# Editing a nanobody against SycN

The target is the type III secretion chaperone SycN from Verrucomicrobiaceae.

Target sequence: MTSLFDETLAEFGRSIGMEGLALRENNALMLDMQRLGTLAVELIGERSEDVSISLIRQIETPDESACARLLELCHYRAPAPFPARVGWTRSGQLLFAVRMDGYLFTLPNMHQALDWLTSLHDQSSTFVRSA

Starting nanobody, numbered sequentially along its chain: QVQLVESGGGLVQAGGSLRLSCAASGFTFRYSDVHWYRQAPGKEREWVAAIYGGGGRTHYADSVKGRFTISRDNAKNTVYLQMNSLKPEDTAVYYCNVELPTISPEENNYWGQGTQVTVSA

This is the structural model for those sequences.
């Protein structure tokens, strides 16, 4: 049952000034959020029952100490609304992602997730240079 | 329904100050890049300042650097332009512009109606 996902995504779209926001055929959506980064929303899991929300920014290749600090940022932070992971795209862009159960994918949780992913990227900018 | 309302314009003497406001309703500014532009009679519209989503980095046209400050108040969903040391050449209609997220390379932006700023010698 996907109507909750569809409703939440449409509501999120309206909250940011976009009508008719929906997942594409590959159960994923990518938004160019300008300077905020690229926002990706995907259905994941074997039954497409969970949601992955990612924010991606282009960075200069980090050195070894910056990589360690990125890992610590996700490991030692104060309580987070959702578990977060750091990673890289194939092209080397910095990615922070959260995963939530589908029934938790609500408009408030989507905004909270986006705010948190934004905060992680902003915190990382003190030791990682944008490209 | 996206709405932008500028306010704060008026008549002021050279050397004076004004603060312009751009209030959004129907969506939130904090994820979006917001710009101020201005247009004097008989001239092309000119970019003035920007405040970006996320970290809120700011940029200014050379003609206003050091005199104008752009800022945001996310609780009020409002962006401000503080204009100090105003000069007669700052006389223009000032417009707020927001760039919204896109799925494709198409532009998705909105303009306010503008607010008049007049600086007398």
């Amino acid at each position: 049952m996907t109507s909750l996902f569809d409703e939440t995504l449409a509501e999120f779209g309206r909250s940011i000034g976009m009508e008719g926001l929906a997942l594409r055929e590959n159960n994923a959506l990518m938004l160019d959020m300008q300077r905020l980064g690229t926002l990706a929303v995907e259905l994941i899991g074997e039954r497409s029952e969970d949601v992955s929300i990612s924010l991606i920014r282009q960075i200069e290749t980090p050195d070894e100490s910056a990589c360690a600090r990125l890992l610590e940022l996700c490991h030692y932070r104060a309580p987070a609304p959702f578990p977060a992971r750091v990673g890289w795209t194939r092209s080397g862009q910095l990615l922070f992602a959260v995963r939530m159960d589908g029934y938790l994918f609500t408009l408030p949780n989507m905004h909270q997730a986006l705010d948190w992913l934004t905060s992680l990227h902003d915190q990382s900018s003190t030791f990682v240079r944008s490209a | 329904q996206v709405q932008l309302v500028e306010s704060g314009g008026g008549l002021v003497q050279a050397g004076g100050s004004l603060r312009l406001s751009c209030a959004a309703s129907g969506f939130t500014f904090r994820y979006s890049d917001v710009h101020w532009y201005r247009q004097a009679p008989g001239k092309e519209r000119e970019w003035v300042a920007a405040i970006y989503g996320g970290g809120g980095r700011t940029h200014y046209a050379d003609s206003v650097k050091g005199r104008f400050t752009i800022s945001r108040d996310n609780a009020k969903n409002t962006v401000y332009l503080q204009m100090n040391s105003l000069k007669p050449e700052d006389t223009a209609v000032y417009y707020c512009n927001v760039e919204l997220p896109t799925i494709s390379p198409e532009e998705n932006n909105y303009w306010g109606q503008g607010t008049q700023v007049t600086v007398s010698a």

All structures and binding outcomes here are computed predictions, not laboratory measurements.

## 1. Is the Y31S, N108D mutant predicted to bind more strongly or more weakly?

The binder's Y31, in CDR1, packs against target I16, M33, L36, H111 and L114 and hydrogen-bonds to H111 and D115. N108, in CDR3, grazes target G17 and M18.

Much more weakly than the starting design, with no reliable pose. Serine probably cannot fill the ring's largely hydrophobic site, though N108D may contribute.

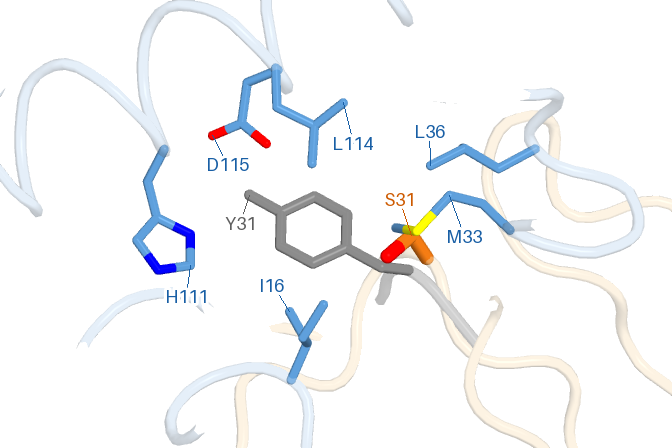
Y31S overlaid on the earlier pose, old side chain gray and new orange, with target I16, M33, L36, H111, L114 and D115 in blue. The close-ups each come from a single predicted structure, whose polar contacts are dashed; only those that persist from model to model count as bonds in the text.

## 2. True or false: F27Y with P101I changes predicted binding very little?

The binder's F27, in CDR1, rests on target I16, and P101, in CDR3, on I16 and M33.

False; modelled binding deteriorates, and the pose is uncertain. A hydroxyl may suit this greasy patch poorly, or the loop may need proline's rigidity.

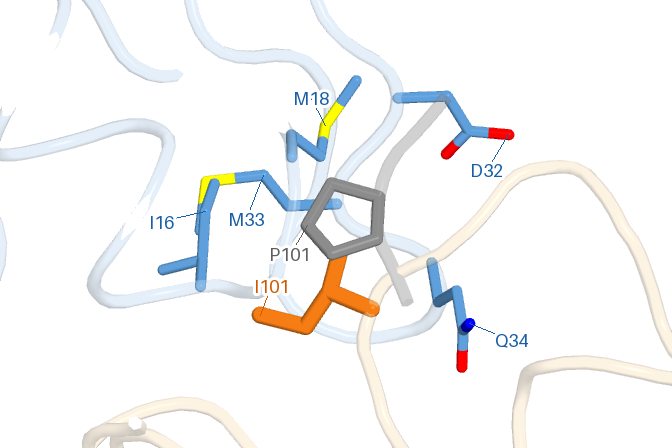
P101I beside target I16, M33 and Q34.

## 3. Is E99T with L100T bad news for binding?

In CDR3, E99 brushes target Q34 and L100 lies against target G17.

Yes, predicted binding suffers, and no dependable pose emerges. Adjacent beta-branched residues might reshape the loop, but such sparse contacts explain little.

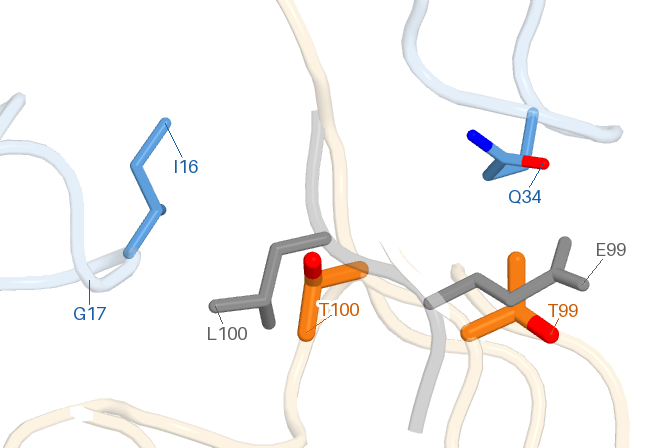
E99T and L100T near target I16, G17 and Q34.

## 4. Does Y52E with G55R make a better binder?

In CDR2, Y52 packs against and hydrogen-bonds to target R35, while G55 hardly reaches target D122.

Yes, by prediction, and this becomes the best design so far. E52 forms a salt bridge with R35, and R55 lies against D122 with a backbone hydrogen bond. Elsewhere, the binder's V2 meets target G17 and its L100 backbone bonds to Q34. Complementary charges plausibly help, though neither edit can be credited alone.

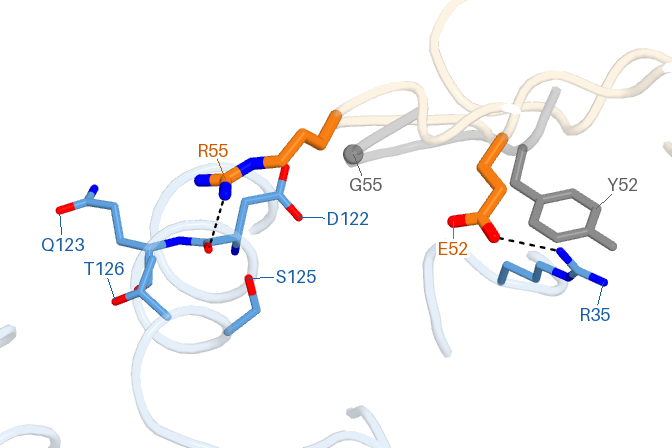
Y52E and G55R with target R35 and D122.

## 5. Is the T102V mutant predicted to bind more strongly?

T102, in CDR3, shares a backbone-to-backbone hydrogen bond with target D32.

No, it appears weaker than the best design so far. V102 loses that bond and only skims target M18, L31, D32 and Q34, although the binder's D33 gains a salt bridge to R35. Valine is shaped like threonine, so the missing hydroxyl may have helped position the backbone.

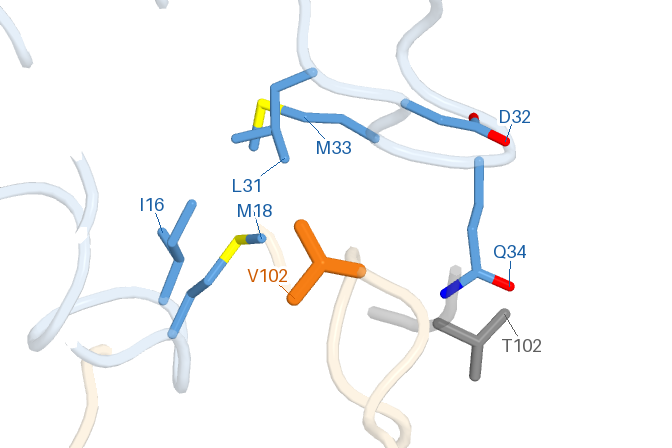
T102V, with the old binder overlaid on the new pose, near target M18, L31, D32 and Q34.

## 6. Would G53L with R55Q be preferred over the best design so far?

In CDR2, G53 makes glancing contact with target L36, and R55 packs against and bonds to target D122.

No, predicted binding is far worse, and the model cannot place the binder confidently. Leucine may crowd the turn, while glutamine gives up the charge facing D122.

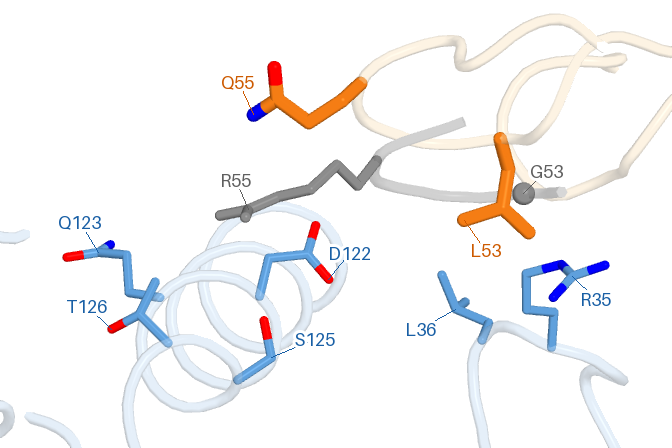
G53L and R55Q near target R35, L36 and D122.

## 7. Does G54Q strengthen or weaken predicted binding?

G54, in CDR2, only lightly contacts target L36, T118 and D122.

It strengthens it, and the edit is carried forward. Q54 hydrogen-bonds to target D115 and packs against D115 and T118. The binder's D33 gains a salt bridge to R35, and its Y31 reaches F12 while losing a bond to the H111 backbone. Glutamine probably spans a gap to this polar helix face.

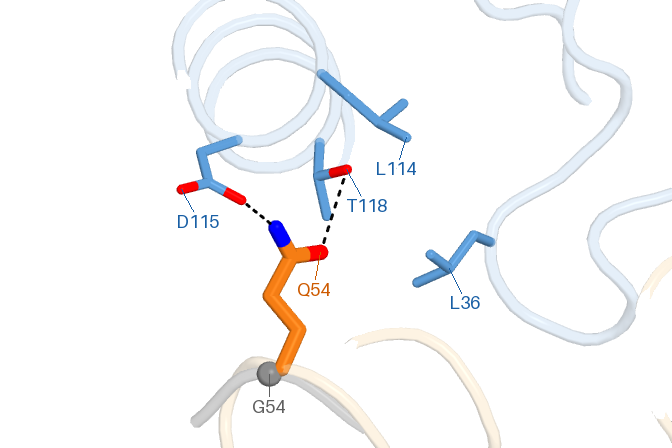
G54Q, with the old binder overlaid on the new pose, beside target L114, D115 and T118.

## 8. True or false: T28V makes little difference to predicted binding?

T28, in CDR1, hydrogen-bonds to the backbone of target S15 through both its backbone and its side chain.

False; modelled binding falls sharply. V28 keeps the backbone bond and packs against S15, but the binder's F27, R30 and Y31 lose packing against target I16, H111 and F12, respectively. This spot seems to prefer a small polar group, and a greasy one may shift the loop.

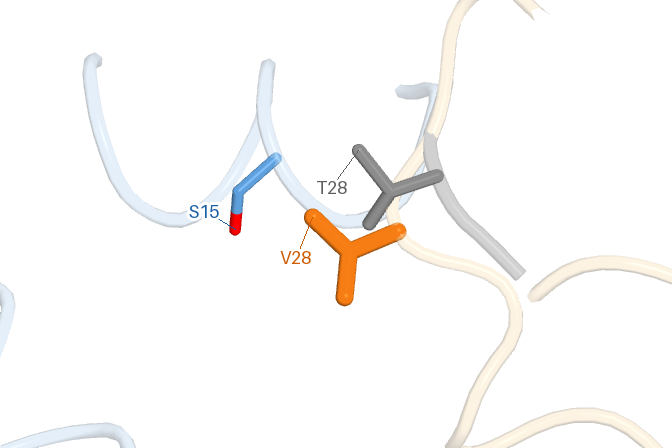
T28V beside target S15.

## 9. Does Q54H spell trouble for binding?

The binder's Q54 hydrogen-bonds to target D115 and rests on D115 and T118.

Yes, predicted binding drops. H54 bonds to the D115 backbone and packs against D115, T118 and S119, while the binder's Y31 loses target F12 but regains its bond to the H111 backbone. The contacts give no clear cause; perhaps a flexible amide fits better than a rigid ring.

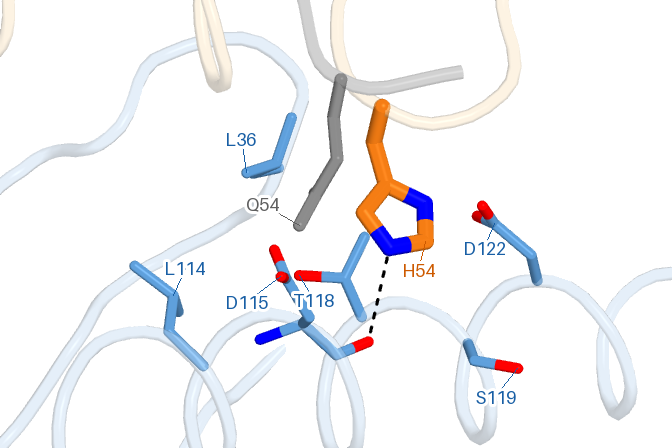
Q54H beside target D115, T118 and S119.

## 10. Does D33A with E99L improve the binder?

D33, in CDR1, packs against target R35 and forms a salt bridge with it. The binder's E99 lies against target Q34.

No, it is predicted to be much worse, without a trustworthy pose. Both acids become nonpolar beside polar target residues. The lost salt bridge is a likely cause, but the edits cannot be separated.

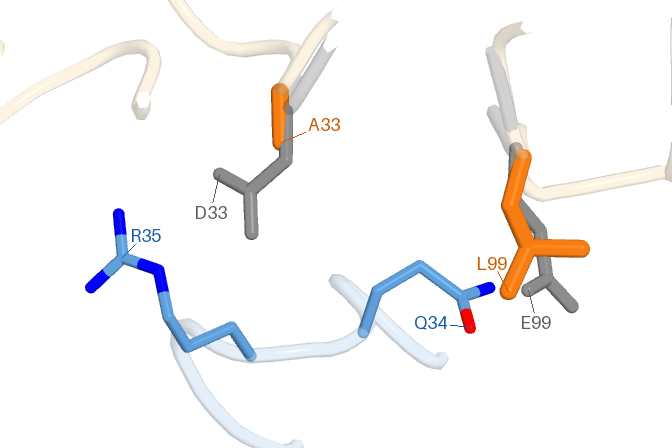
D33A and E99L overlaid on the earlier pose, with target Q34 and R35.

## 11. Is the F27Y, D33N mutant expected to bind more strongly?

The binder's F27 leans on target I16, and its D33 pairs with target R35.

No, it appears far weaker, and its placement is unreliable. Asparagine keeps aspartate's size without its charge, which hints that the charge matters. However, F27Y also featured in an earlier weaker mutant and may share the blame.

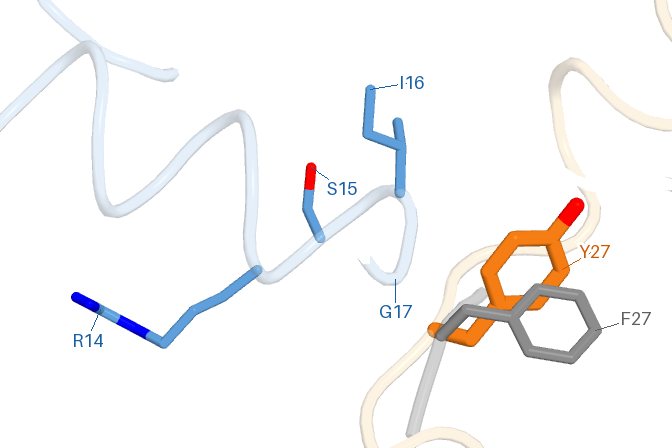
F27Y near target S15, I16 and G17.

## 12. Would L100S with I103V be favored over the best design so far?

In CDR3, the L100 backbone hydrogen-bonds to target Q34, and I103 packs against target M18.

No, the best design so far has better predicted binding. S100 only grazes target I16 and Q34, while V103 packs against D32 and Q34 and pairs its backbone with D32. The binder's D33 and G53 lose contacts with target R35. CDR3 seems to slide along the target strand, possibly disturbing that anchor.

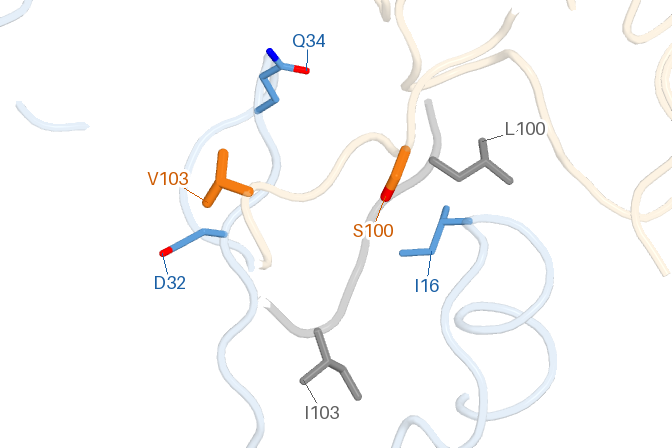
L100S and I103V, with the old binder overlaid on the new pose, near target I16, D32 and Q34.

## 13. Is the E99F, P101I mutant a stronger or weaker binder?

The binder's E99 touches target Q34, and its P101 sits against target I16 and M33.

A much weaker one, by prediction, with no convincing pose. Phenylalanine may be too bulky beside Q34, and losing proline may loosen the loop. Neither edit is tested alone.

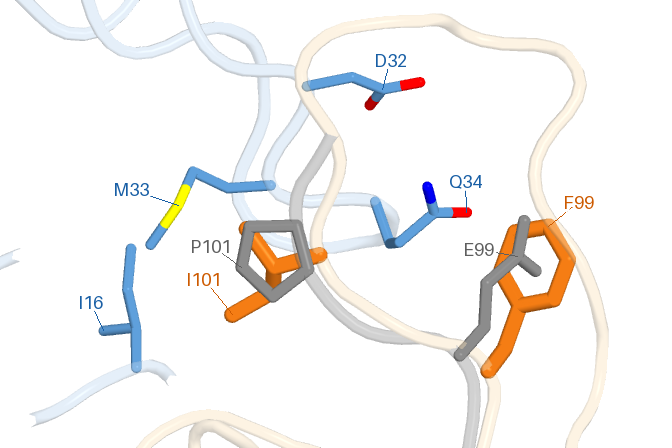
E99F and P101I near target I16, M33 and Q34.

## 14. True or false: T28S with I103R barely alters predicted binding?

The binder's T28 bonds to the backbone of target S15, and its I103 rests on target M18.

False; modelled binding improves, making this the best design so far. S28 stays small and polar and keeps the backbone-to-backbone bond, though not the side-chain one. R103 leaves M18 and sits near target R24, a like charge. These contacts do not explain the gain, and either edit could be responsible.

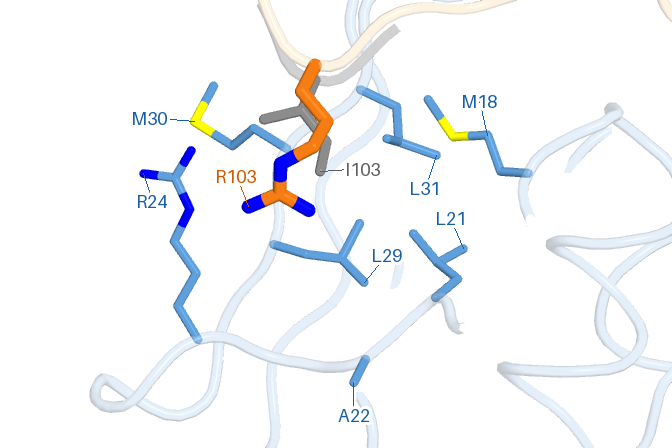
I103R near target M18, L21 and R24.

## 15. Is T102V bad news in this new background?

The binder's T102 still pairs its backbone with target D32.

Yes, predicted binding suffers badly. V102 packs against target I16 and M18 but again loses the D32 bond, and the binder's F27, D33 and E99 lose packing against I16, R35 and Q34, respectively. Valine may pull the loop toward the hydrophobic patch and out of alignment.

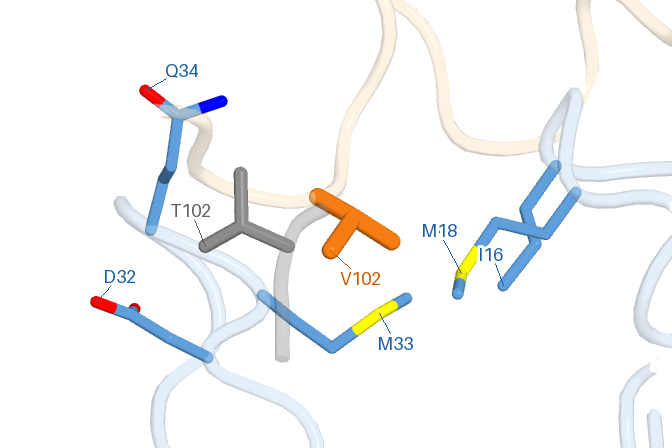
T102V among target I16, M18 and D32.

## What does SycN want from a binder?

The best design overall is mutant 14, carrying T28S, Y52E, G54Q, G55R and I103R. It is predicted to bind far better than the starting design, with a confidently modelled interface.

Final sequence: QVQLVESGGGLVQAGGSLRLSCAASGFSFRYSDVHWYRQAPGKEREWVAAIEGQRGRTHYADSVKGRFTISRDNAKNTVYLQMNSLKPEDTAVYYCNVELPTRSPEENNYWGQGTQVTVSA

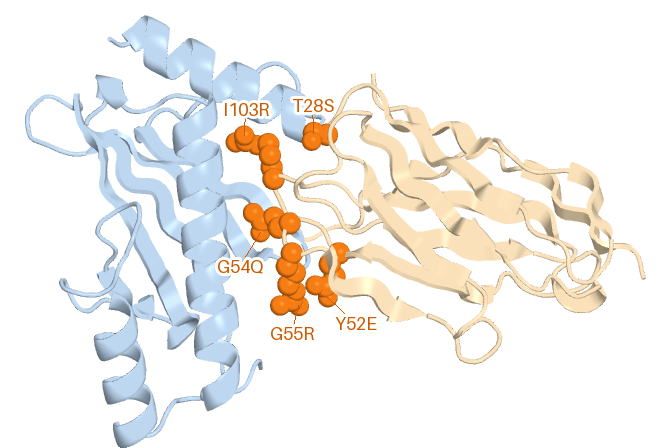
The final complex, target pale blue and binder pale orange, with side chains changed from the start as orange spheres.

The predictions favor a hydrophobic center, with binder Y31 against target F12, M33, L36, H111 and L114, F27 against I16, and P101 against I16 and M33. Around it they favor complementary charges: binder D33 and E52 with target R35, R30 with D115, and R55 with D122. Glutamine at binder position 54 adds hydrogen bonds to target D115 and T118.

Backbone bonds secure the edges, joining binder S28, G53, L100 and T102 to target S15, R35, Q34 and D32, respectively. Small hydroxyl-bearing side chains suit positions 28 and 102.

The clearest things to avoid, by prediction, are valine at binder position 28 or 102 and histidine at 54. Shrinking Y31 or L100, neutralizing D33 or R55, enlarging G53, and replacing F27, E99 or P101 also look unfavorable, though that evidence comes only from paired edits.